# Replacements in a minibinder against a BLUF domain-containing protein

The target was a BLUF domain-containing protein from Gammaproteobacteria.

Target sequence: MSEPLLQLTYISDIPSSLTASDIAAIHQQANRNNQQLGLTGLLLHTGRHFMQLLEGPAPLVRSRFAIIAADPRHQQVRLISERSIASRQFPNWHMGLKRLLDQDEDADLTAVINLYGQQQHFSPQHAEAIALLFQAV

Starting binder sequence: MSPPEIIGSFVREAIDLLDEHAGSPEYGEIRRELKEEFAEIVERYGSQVNPKLLRDLIQAFENETA

Here is the predicted structure of the unmutated complex.
């Protein structure tokens, strides 16, 4: 019997005290943790916000999110969506292609993520619109 | 606001407005008006937005207003 899969998306504020080196270390650690736990997804950051899609066995996804929500390097952690899935969206990505949205081609996506990062609450319809932004990565 | 912010903000506000009027007698007219305004905004600003992002914003709007 296969375990249920959960897909969870959240956004958080990046403390102004974090350096680029700190953010790189967060990404590297998340990649290692996800590989060890069999979690997949994408982690994006814009300089103001982290936004992550995380998927895998439901208990592991929930446990990982609880750790993230308690981590002082993630401020104002806000759940965007949490849903059961039949199959992974990013099965070959333990961290994702773009950990830092700092290229000229990323400028528009960065602007939209920062715009939505101002929200405190997300309806299911907002969550679906935000999930589509991961496809632009 | 930049062109991607203008389009992204419109989509966000359209979702809010349709959610607010879900099930109301005004819903169909509001949806029609939003579709007309969105088409104008995309025509005016869409060429100034990353093509992959624009496609995703259009899809998000179409999903909400289908």
């Amino acid at each position: 019997m296969s375990e249920p899969l959960l897909q969870l998306t959240y956004i958080s504020d990046i403390p102004s005290s974090l350096t680029a080196s700190d953010i790189a270390a967060i990404h590297q650690q998340a990649n290692r943790n996800n590989q060890q736990l069999g979690l997949t997804g994408l982690l994006l950051h814009t300089g103001r916000h982290f936004m992550q899609l995380l998927e895998g066995p439901a208990p592991l996804v929930r446990s990982r999110f609880a750790i993230i929500a308690a981590d002082p390097r993630h401020q104002q952690v806000r759940l965007i969506s949490e849903r059961s899935i039949a199959s992974r969206q990013f099965p070959n990505w333990h961290m994702g292609l773009k950990r830092l949205l700092d290229q000229d081609e990323d400028a528009d996506l960065t602007a939209v993520i920062n715009l939505y990062g101002q929200q405190q609450h997300f309806s299911p319809q907002h969550a679906e619109a935000i999930a589509l932004l991961f496809q632009a990565v | 606001m930049s062109p991607p912010e203008i389009i992204g903000s419109f989509v966000r506000e359209a979702i809010d407005l349709l959610d607010e009027h879900a099930g109301s007698p005004e819903y169909g007219e509001i949806r029609r008006e939003l579709k007309e305004e969105f088409a104008e905004i995309v025509e005016r600003y869409g060429s100034q937005v990353n093509p992959k992002l624009l496609r995703d914003l259009i899809q998000a709007f179409e999903n909400e207003t289908a």

All structures and effects on binding described here were predicted by computation, not measured.

## Trial 1: D16→K and D56→E

The starting design served as the first reference, the best design so far. On the binder's first helix, D16 hydrogen-bonded to target H126; on its third, D56 lay against target L132 and bonded to the backbone of A136. With D16→K and D56→E, the design ranked worse. No reliable binding pose emerged, so neither the charge reversal nor the longer acid could be singled out.

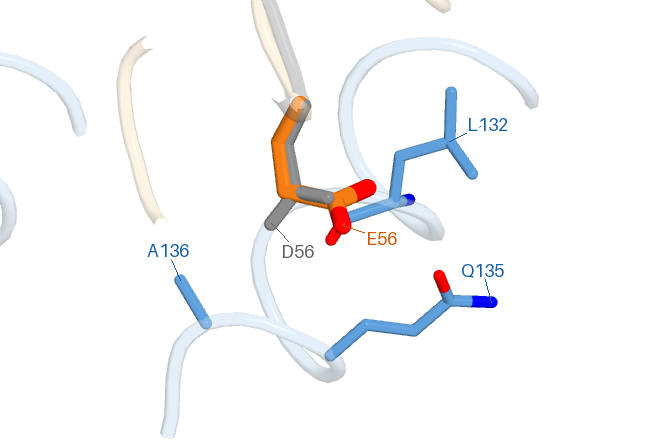
D56→E laid onto the reference pose, with the old side chain gray, the new one orange and target L132, Q135 and A136 blue. Dashes in these pictures mark polar contacts in a single prediction; only those that persist from model to model count as bonds in the text.

## Trial 2: D16→Y

The lone replacement D16→Y put an aromatic ring in place of the acid bonded to target H126. Predicted affinity decreased. The binder could not be placed with confidence, perhaps because a small carboxylate suited the histidine better than a bulky ring did.

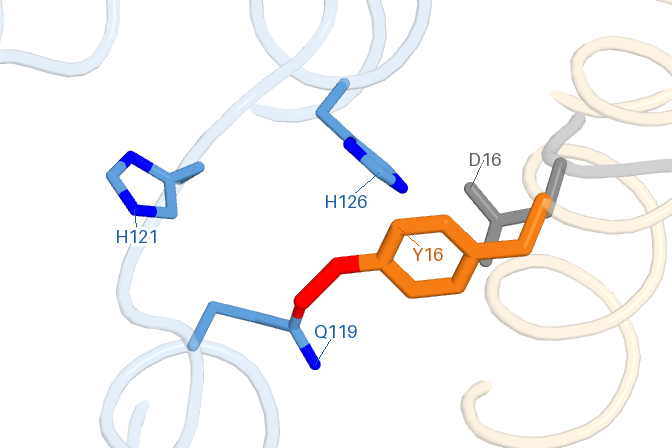
D16→Y with target Q119, H121 and H126.

## Trial 3: R12→T

Binder R12, on the first helix, rested against target L115, Y116 and Q119, bonding to the L115 backbone and, through its own backbone, to H126. After R12→T the design ranked about the same, and the reference stayed. Threonine touched only target Y116, and binder D19 lost its bond to target S123. Arginine's many contacts apparently brought little net benefit.

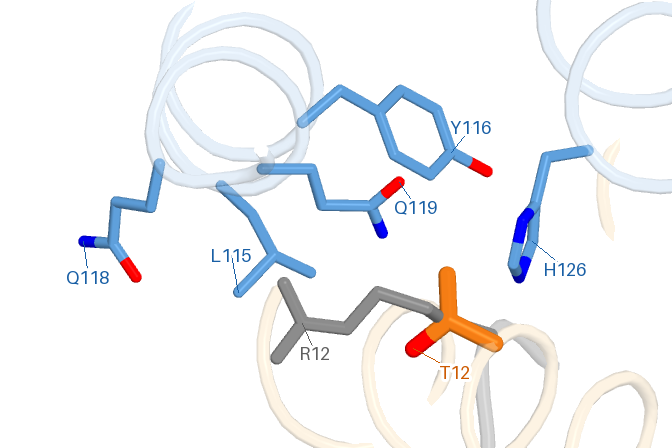
R12→T with target L115, Y116, Q119 and H126.

## Trial 4: V49→A and Q59→M

V49→A shortened a binder loop residue that grazed target D108, while Q59→M removed a third-helix amide lying against target L132. The pair was predicted to impair binding. Methionine can make a good neighbour for leucine, but the modelled pose was too uncertain to explain the result.

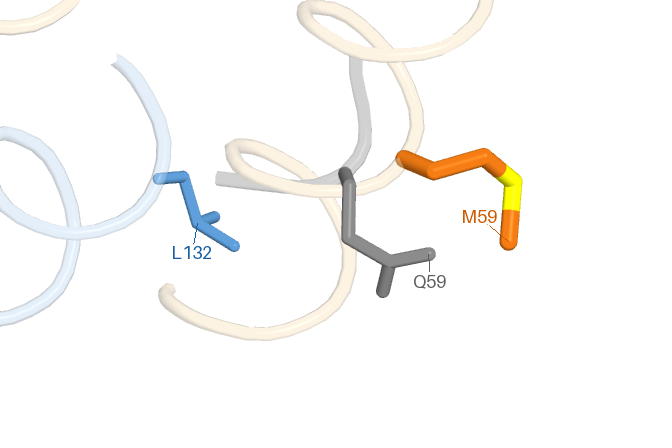
Q59→M laid onto the reference pose, beside target L132.

## Trial 5: P4→L and N50→H

Binder P4, early in the first helix, and N50, in the loop, both touched target D108. N50 also bonded to D108 through its own backbone, and to the backbone of target E105. The variant with P4→L and N50→H was predicted to bind more weakly. It had no dependable pose; either larger side chain might have disturbed the fit around D108.

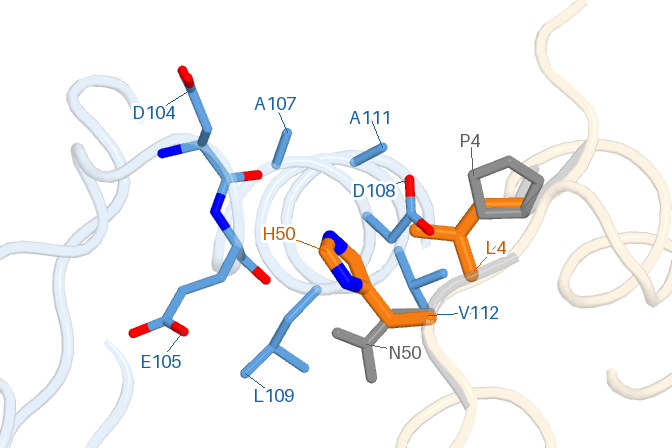
P4→L and N50→H laid onto the reference pose, near target E105, D108 and A111.

## Trial 6: R12→H and V49→Y

R12→H placed a ring where binder arginine met target L115, Y116 and Q119, and V49→Y placed another at the loop's faint contact with target D108. This design ranked worse, and its placement was unresolved. Since threonine had been tolerated at position 12, losing arginine seemed an insufficient explanation.

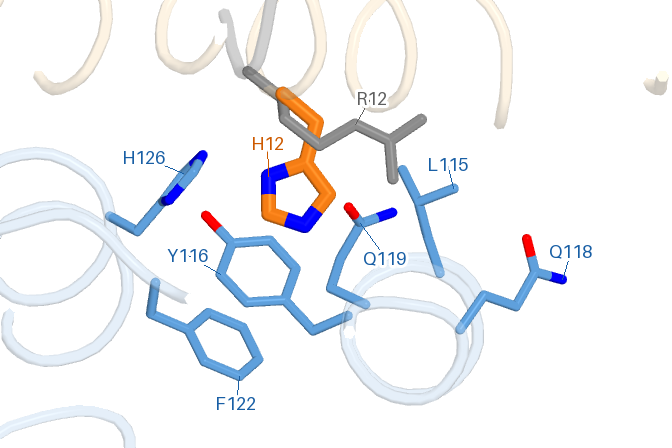
R12→H with target L115, Y116, Q119, F122 and H126.

## Trial 7: R12→Q and I15→H

Binder I15 lay against target Q125 and H126, one helical turn from R12 and its contacts around target Y116. Combining R12→Q with I15→H decreased predicted affinity. No trustworthy complex was obtained. Loss of isoleucine's nonpolar surface may have contributed, although neither replacement was tested alone.

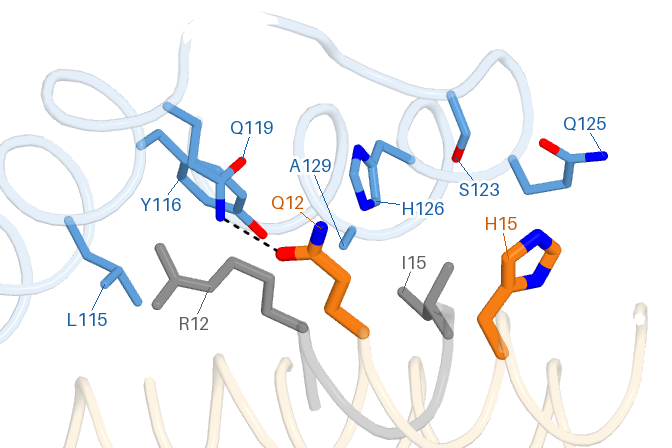
R12→Q and I15→H with target Y116, Q119, Q125 and H126.

## Trial 8: E5→N and D16→G

E5→N and D16→G removed two acids from the binder's first helix, the former touching target A111 and the latter bonded to target H126. The variant ranked worse and lacked a well-defined pose. Glycine offers no side-chain hydrogen bond and tends to destabilize helices, making it a plausible cause, though E5→N could also have mattered.

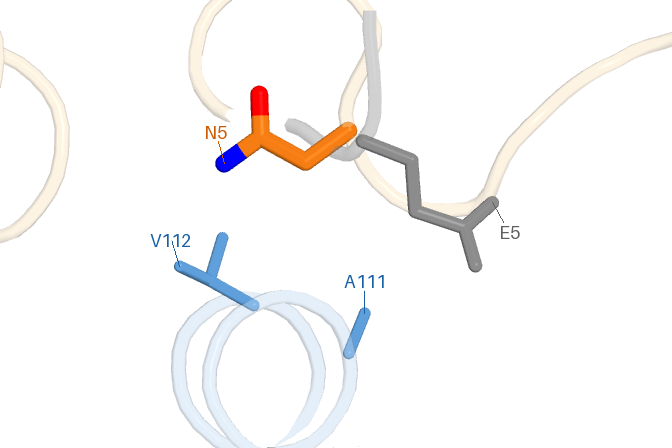
E5→N laid onto the reference pose, beside target A111 and V112.

## Trial 9: E64→I

Near the end of the binder's third helix, E64 leaned on target Q125. With E64→I the design ranked far better and became the reference. Isoleucine touched the same glutamine, while binder R12 lost its backbone bond to target H126, so the contacts did not explain the gain. Possibly a nonpolar side chain was cheaper to shield from water than a charged one.

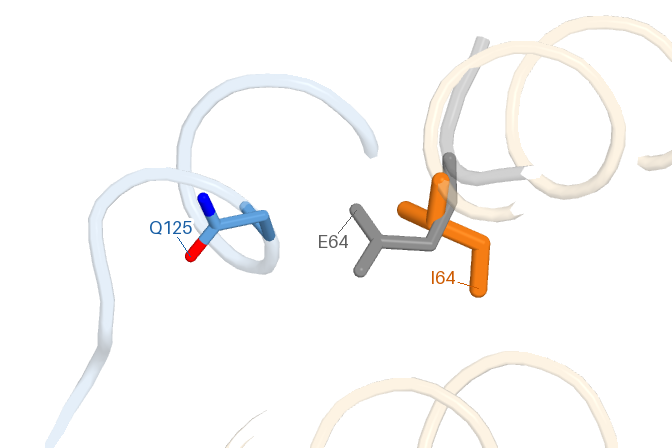
E64→I beside target Q125.

## Trial 10: R12→V and V49→F

R12→V shortened the binder side chain reaching target L115, Y116 and Q119, and V49→F enlarged the one brushing target D108. Predicted affinity decreased sharply, and no convincing pose remained. Valine's modest helix preference or crowding by phenylalanine in the loop might have been responsible.

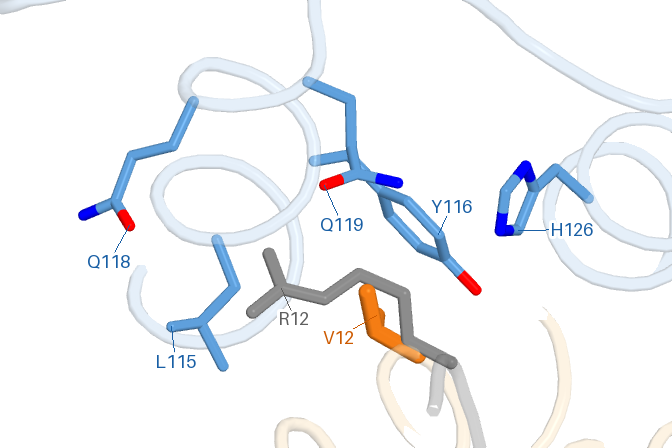
R12→V with target L115, Y116, Q119 and H126.

## Trial 11: I15→L and D56→V

I15→L reshaped the binder's contact with target Q125 and H126, while D56→V removed the acid that touched target L132 and bonded to the A136 backbone. Predicted affinity was essentially unchanged, and neither replacement was kept.

Leucine retained isoleucine's partners, and valine met target L132, L133, Q135 and A136. Binder G8 gained a backbone bond to target Y116 and binder K52 engaged target A136 and V137, but binder I64 left target Q125. Gains and losses may have cancelled.

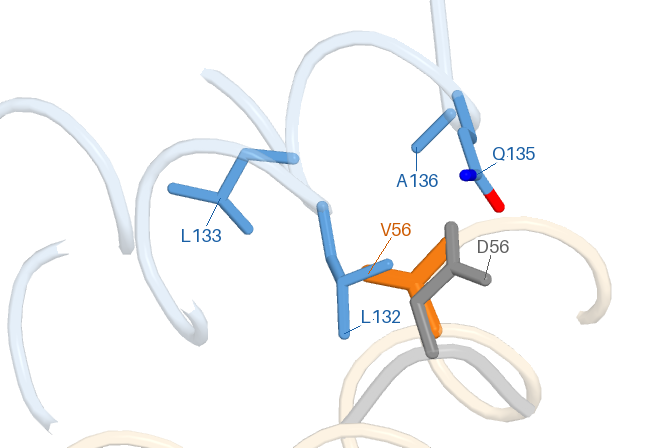
D56→V with target L132, L133, Q135 and A136.

## Trial 12: R12→F and D19→E

R12→F exchanged the arginine lying along target L115, Y116 and Q119 for a nonpolar ring, and D19→E lengthened the first-helix acid bonded to target S123. The variant was predicted to bind more tightly, and both replacements entered the reference.

Phenylalanine gave up the bond to the target's L115 backbone but nestled among Y116, Q119, F122, H126 and I130. Binder E19 kept the bond to target S123, and binder G8 gained a backbone bond to target Y116. The ring probably suited this partly aromatic patch, although its contribution was not separated from that of E19.

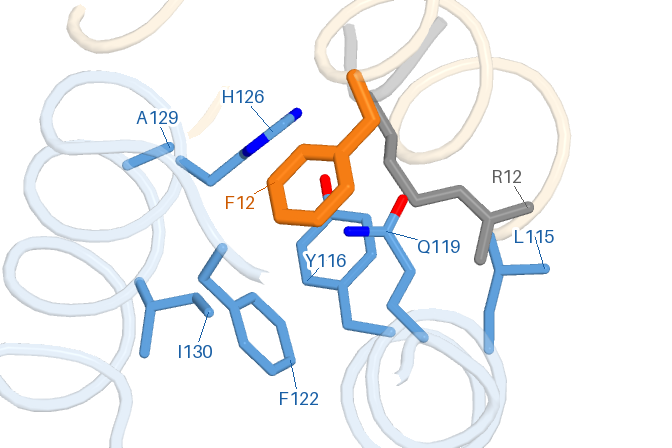
R12→F with target Y116, Q119, F122, H126 and I130.

## Trial 13: P4→Y and E19→T

Binder P4 touched target D108, and binder E19 bonded to target S123. Together, P4→Y and E19→T were predicted to impair binding severely. Tyrosine reached target A111, V112 and L115, whereas threonine lost the serine bond and only skimmed target Q125. Among other shifts, binder F12 traded target F122 and I130 for L115, and binder G8 lost its bond to target Y116. Changing both ends of the first helix may have seated it less well.

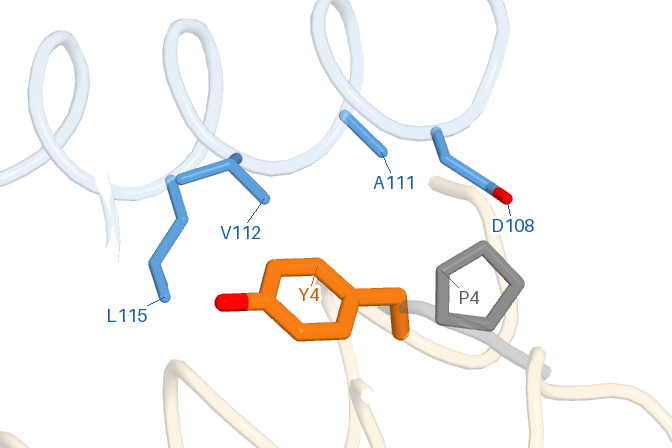
P4→Y with target D108, A111, V112 and L115.

## Trial 14: I15→Q

I15→Q alone put a neutral amide where binder isoleucine met target Q125 and H126. The design ranked far worse, with no credible placement on the target. Glutamine may have sacrificed nonpolar packing without forming hydrogen bonds good enough to compensate.

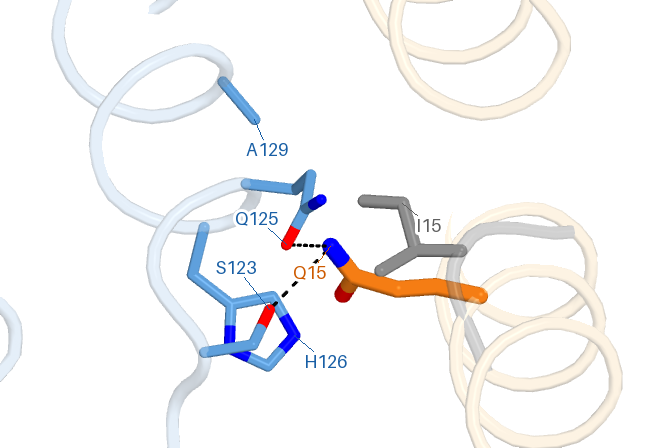
I15→Q with target S123, Q125, H126 and A129.

## Trial 15: P4→L and D16→E

P4→L replaced the binder proline beside target D108, and D16→E extended the acid bonded to target H126. Much weaker binding was predicted, and the pose was uncertain. Charge was preserved, which suggested that proline's shape, aspartate's length or both mattered.

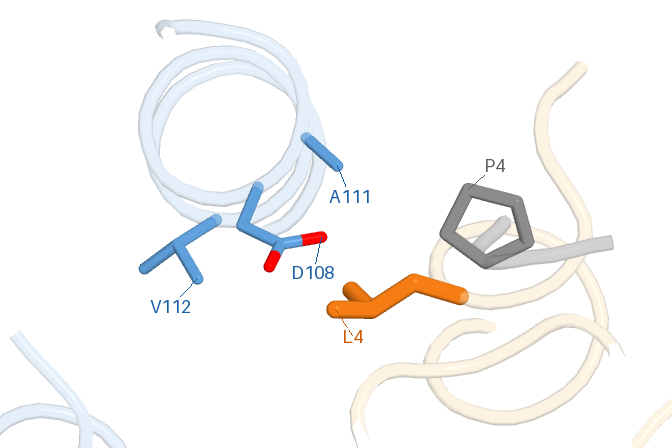
P4→L with target D108, A111 and V112.

## Trial 16: I15→E and D56→V

I15→E introduced an acid at the binder's contact with target Q125 and H126, while D56→V removed one from its contact with target L132 and A136. Predicted affinity increased, making this variant the reference.

Glutamate hydrogen-bonded to target S123 and H126, and valine sat against target A129, L132 and L133. Elsewhere, binder L53 gained target V112, binder F12 exchanged target F122 for L115, and binder G8 lost its bond to target Y116. A carboxylate accepts hydrogen bonds more strongly than an amide, which might explain the contrast with glutamine, and valine matched its nonpolar surroundings. The earlier trial of D56→V had a different partner and reference, so the credit could not be divided.

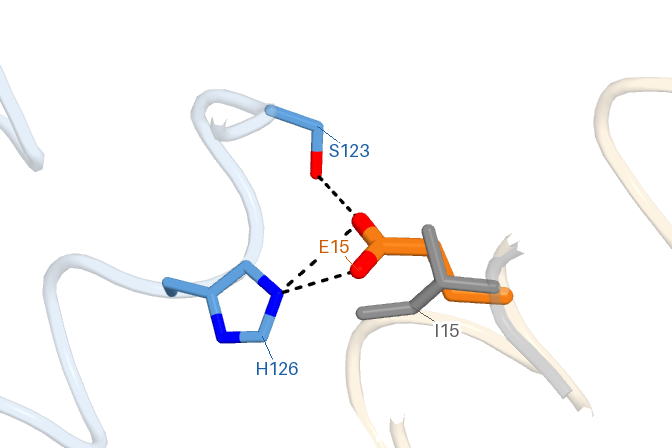
I15→E with target S123 and H126, the old binder laid onto the new pose.

## Trial 17: A60→Y

Binder A60, on the third helix, made only glancing contact with target Y116, H126 and A129. A60→Y greatly decreased predicted affinity. Tyrosine pressed against target Q125, H126 and A129 and bonded to S123 and H126, while binder E15 lost its hold on H126 and binder L53 left target V112. The ring appeared to displace interactions worth more than those it added.

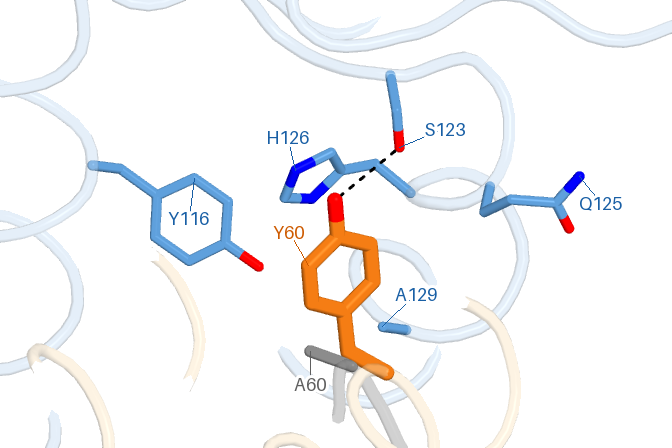
A60→Y with target Y116, S123, Q125, H126 and A129.

## Trial 18: V49→R and Q59→K

V49→R and Q59→K added positive charges where the binder grazed target D108 and lay against target E128, A129 and L132, respectively. The design ranked worse. Arginine found no lasting partner, and lysine kept glutamine's neighbours. Binder N50 and N63 lost hydrogen bonds to target D108 and Q125, respectively, which may have outweighed any attraction to the nearby acids.

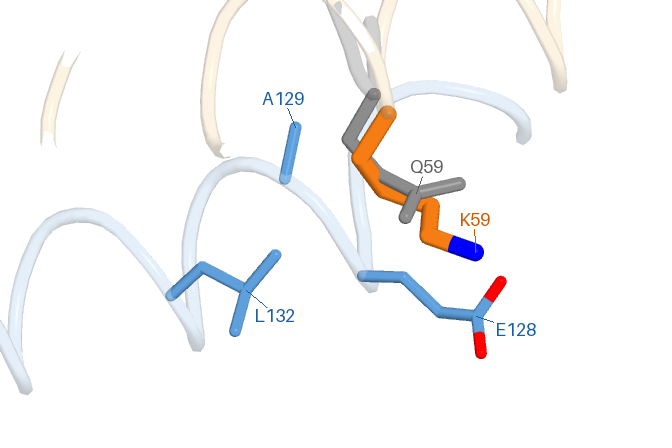
Q59→K with target E128, A129 and L132.

## Trial 19: F12→K and R55→I

F12→K replaced the binder ring set against target L115, Y116, Q119 and H126, and R55→I changed a third-helix contact with target L132. This variant was predicted to bind far more weakly. The pose shifted: lysine touched only target Q118, isoleucine stayed on L132, and binder E15 lost its bonds to target S123 and H126. Despite new contacts elsewhere, exchanging the ring for a charge probably unseated the first helix, though R55→I could have contributed.

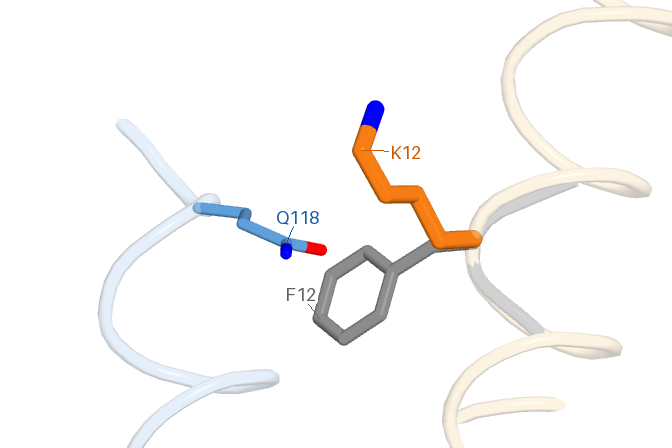
F12→K beside target Q118, the old binder laid onto the new pose.

## The design with R12→F, I15→E, D19→E, D56→V and E64→I

The reference from trial 16 was the best of the series. It ranked far better than the start, and its interface was predicted with confidence.

Final binder sequence: MSPPEIIGSFVFEAEDLLEEHAGSPEYGEIRRELKEEFAEIVERYGSQVNPKLLRVLIQAFENITA

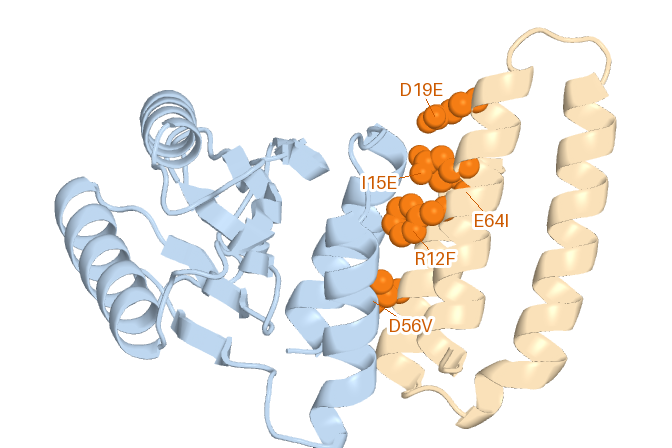
The final complex, with the target pale blue, the binder pale orange and side chains that differ from the start as orange spheres.

## What the predictions favored against this target

On the binder's first helix, the predictions favored phenylalanine at position 12, against target L115, Y116, Q119 and H126, and glutamate at 15, bonded to target S123 and H126. On the third helix, they favored nonpolar side chains: V56 met target A129, L132 and L133, while the unchanged binder L53 and L57 covered target V112. F12 arrived with E19, and E15 with V56, so the evidence supported them as pairs. Only isoleucine at binder position 64 gave a large gain by itself, although neither it nor E19 was among the final design's main contacts.

Around this core, the best design retained binder P4 and N50 against target D108, and the amides of binder Q59 and N63 near target E128. It also kept D16. Every variant altering binder position 4, 16, 49, 50 or 59 ranked worse, though of these replacements only D16→Y was tested alone.

The predictions argued most directly against glutamine at binder position 15 and a bulky tyrosine at 60. Variants adding lysine or arginine also fared poorly, always in paired replacements. Extra contacts alone were a poor guide: the favored binder matched nonpolar patches with nonpolar side chains and kept an acid within reach of target S123 and H126.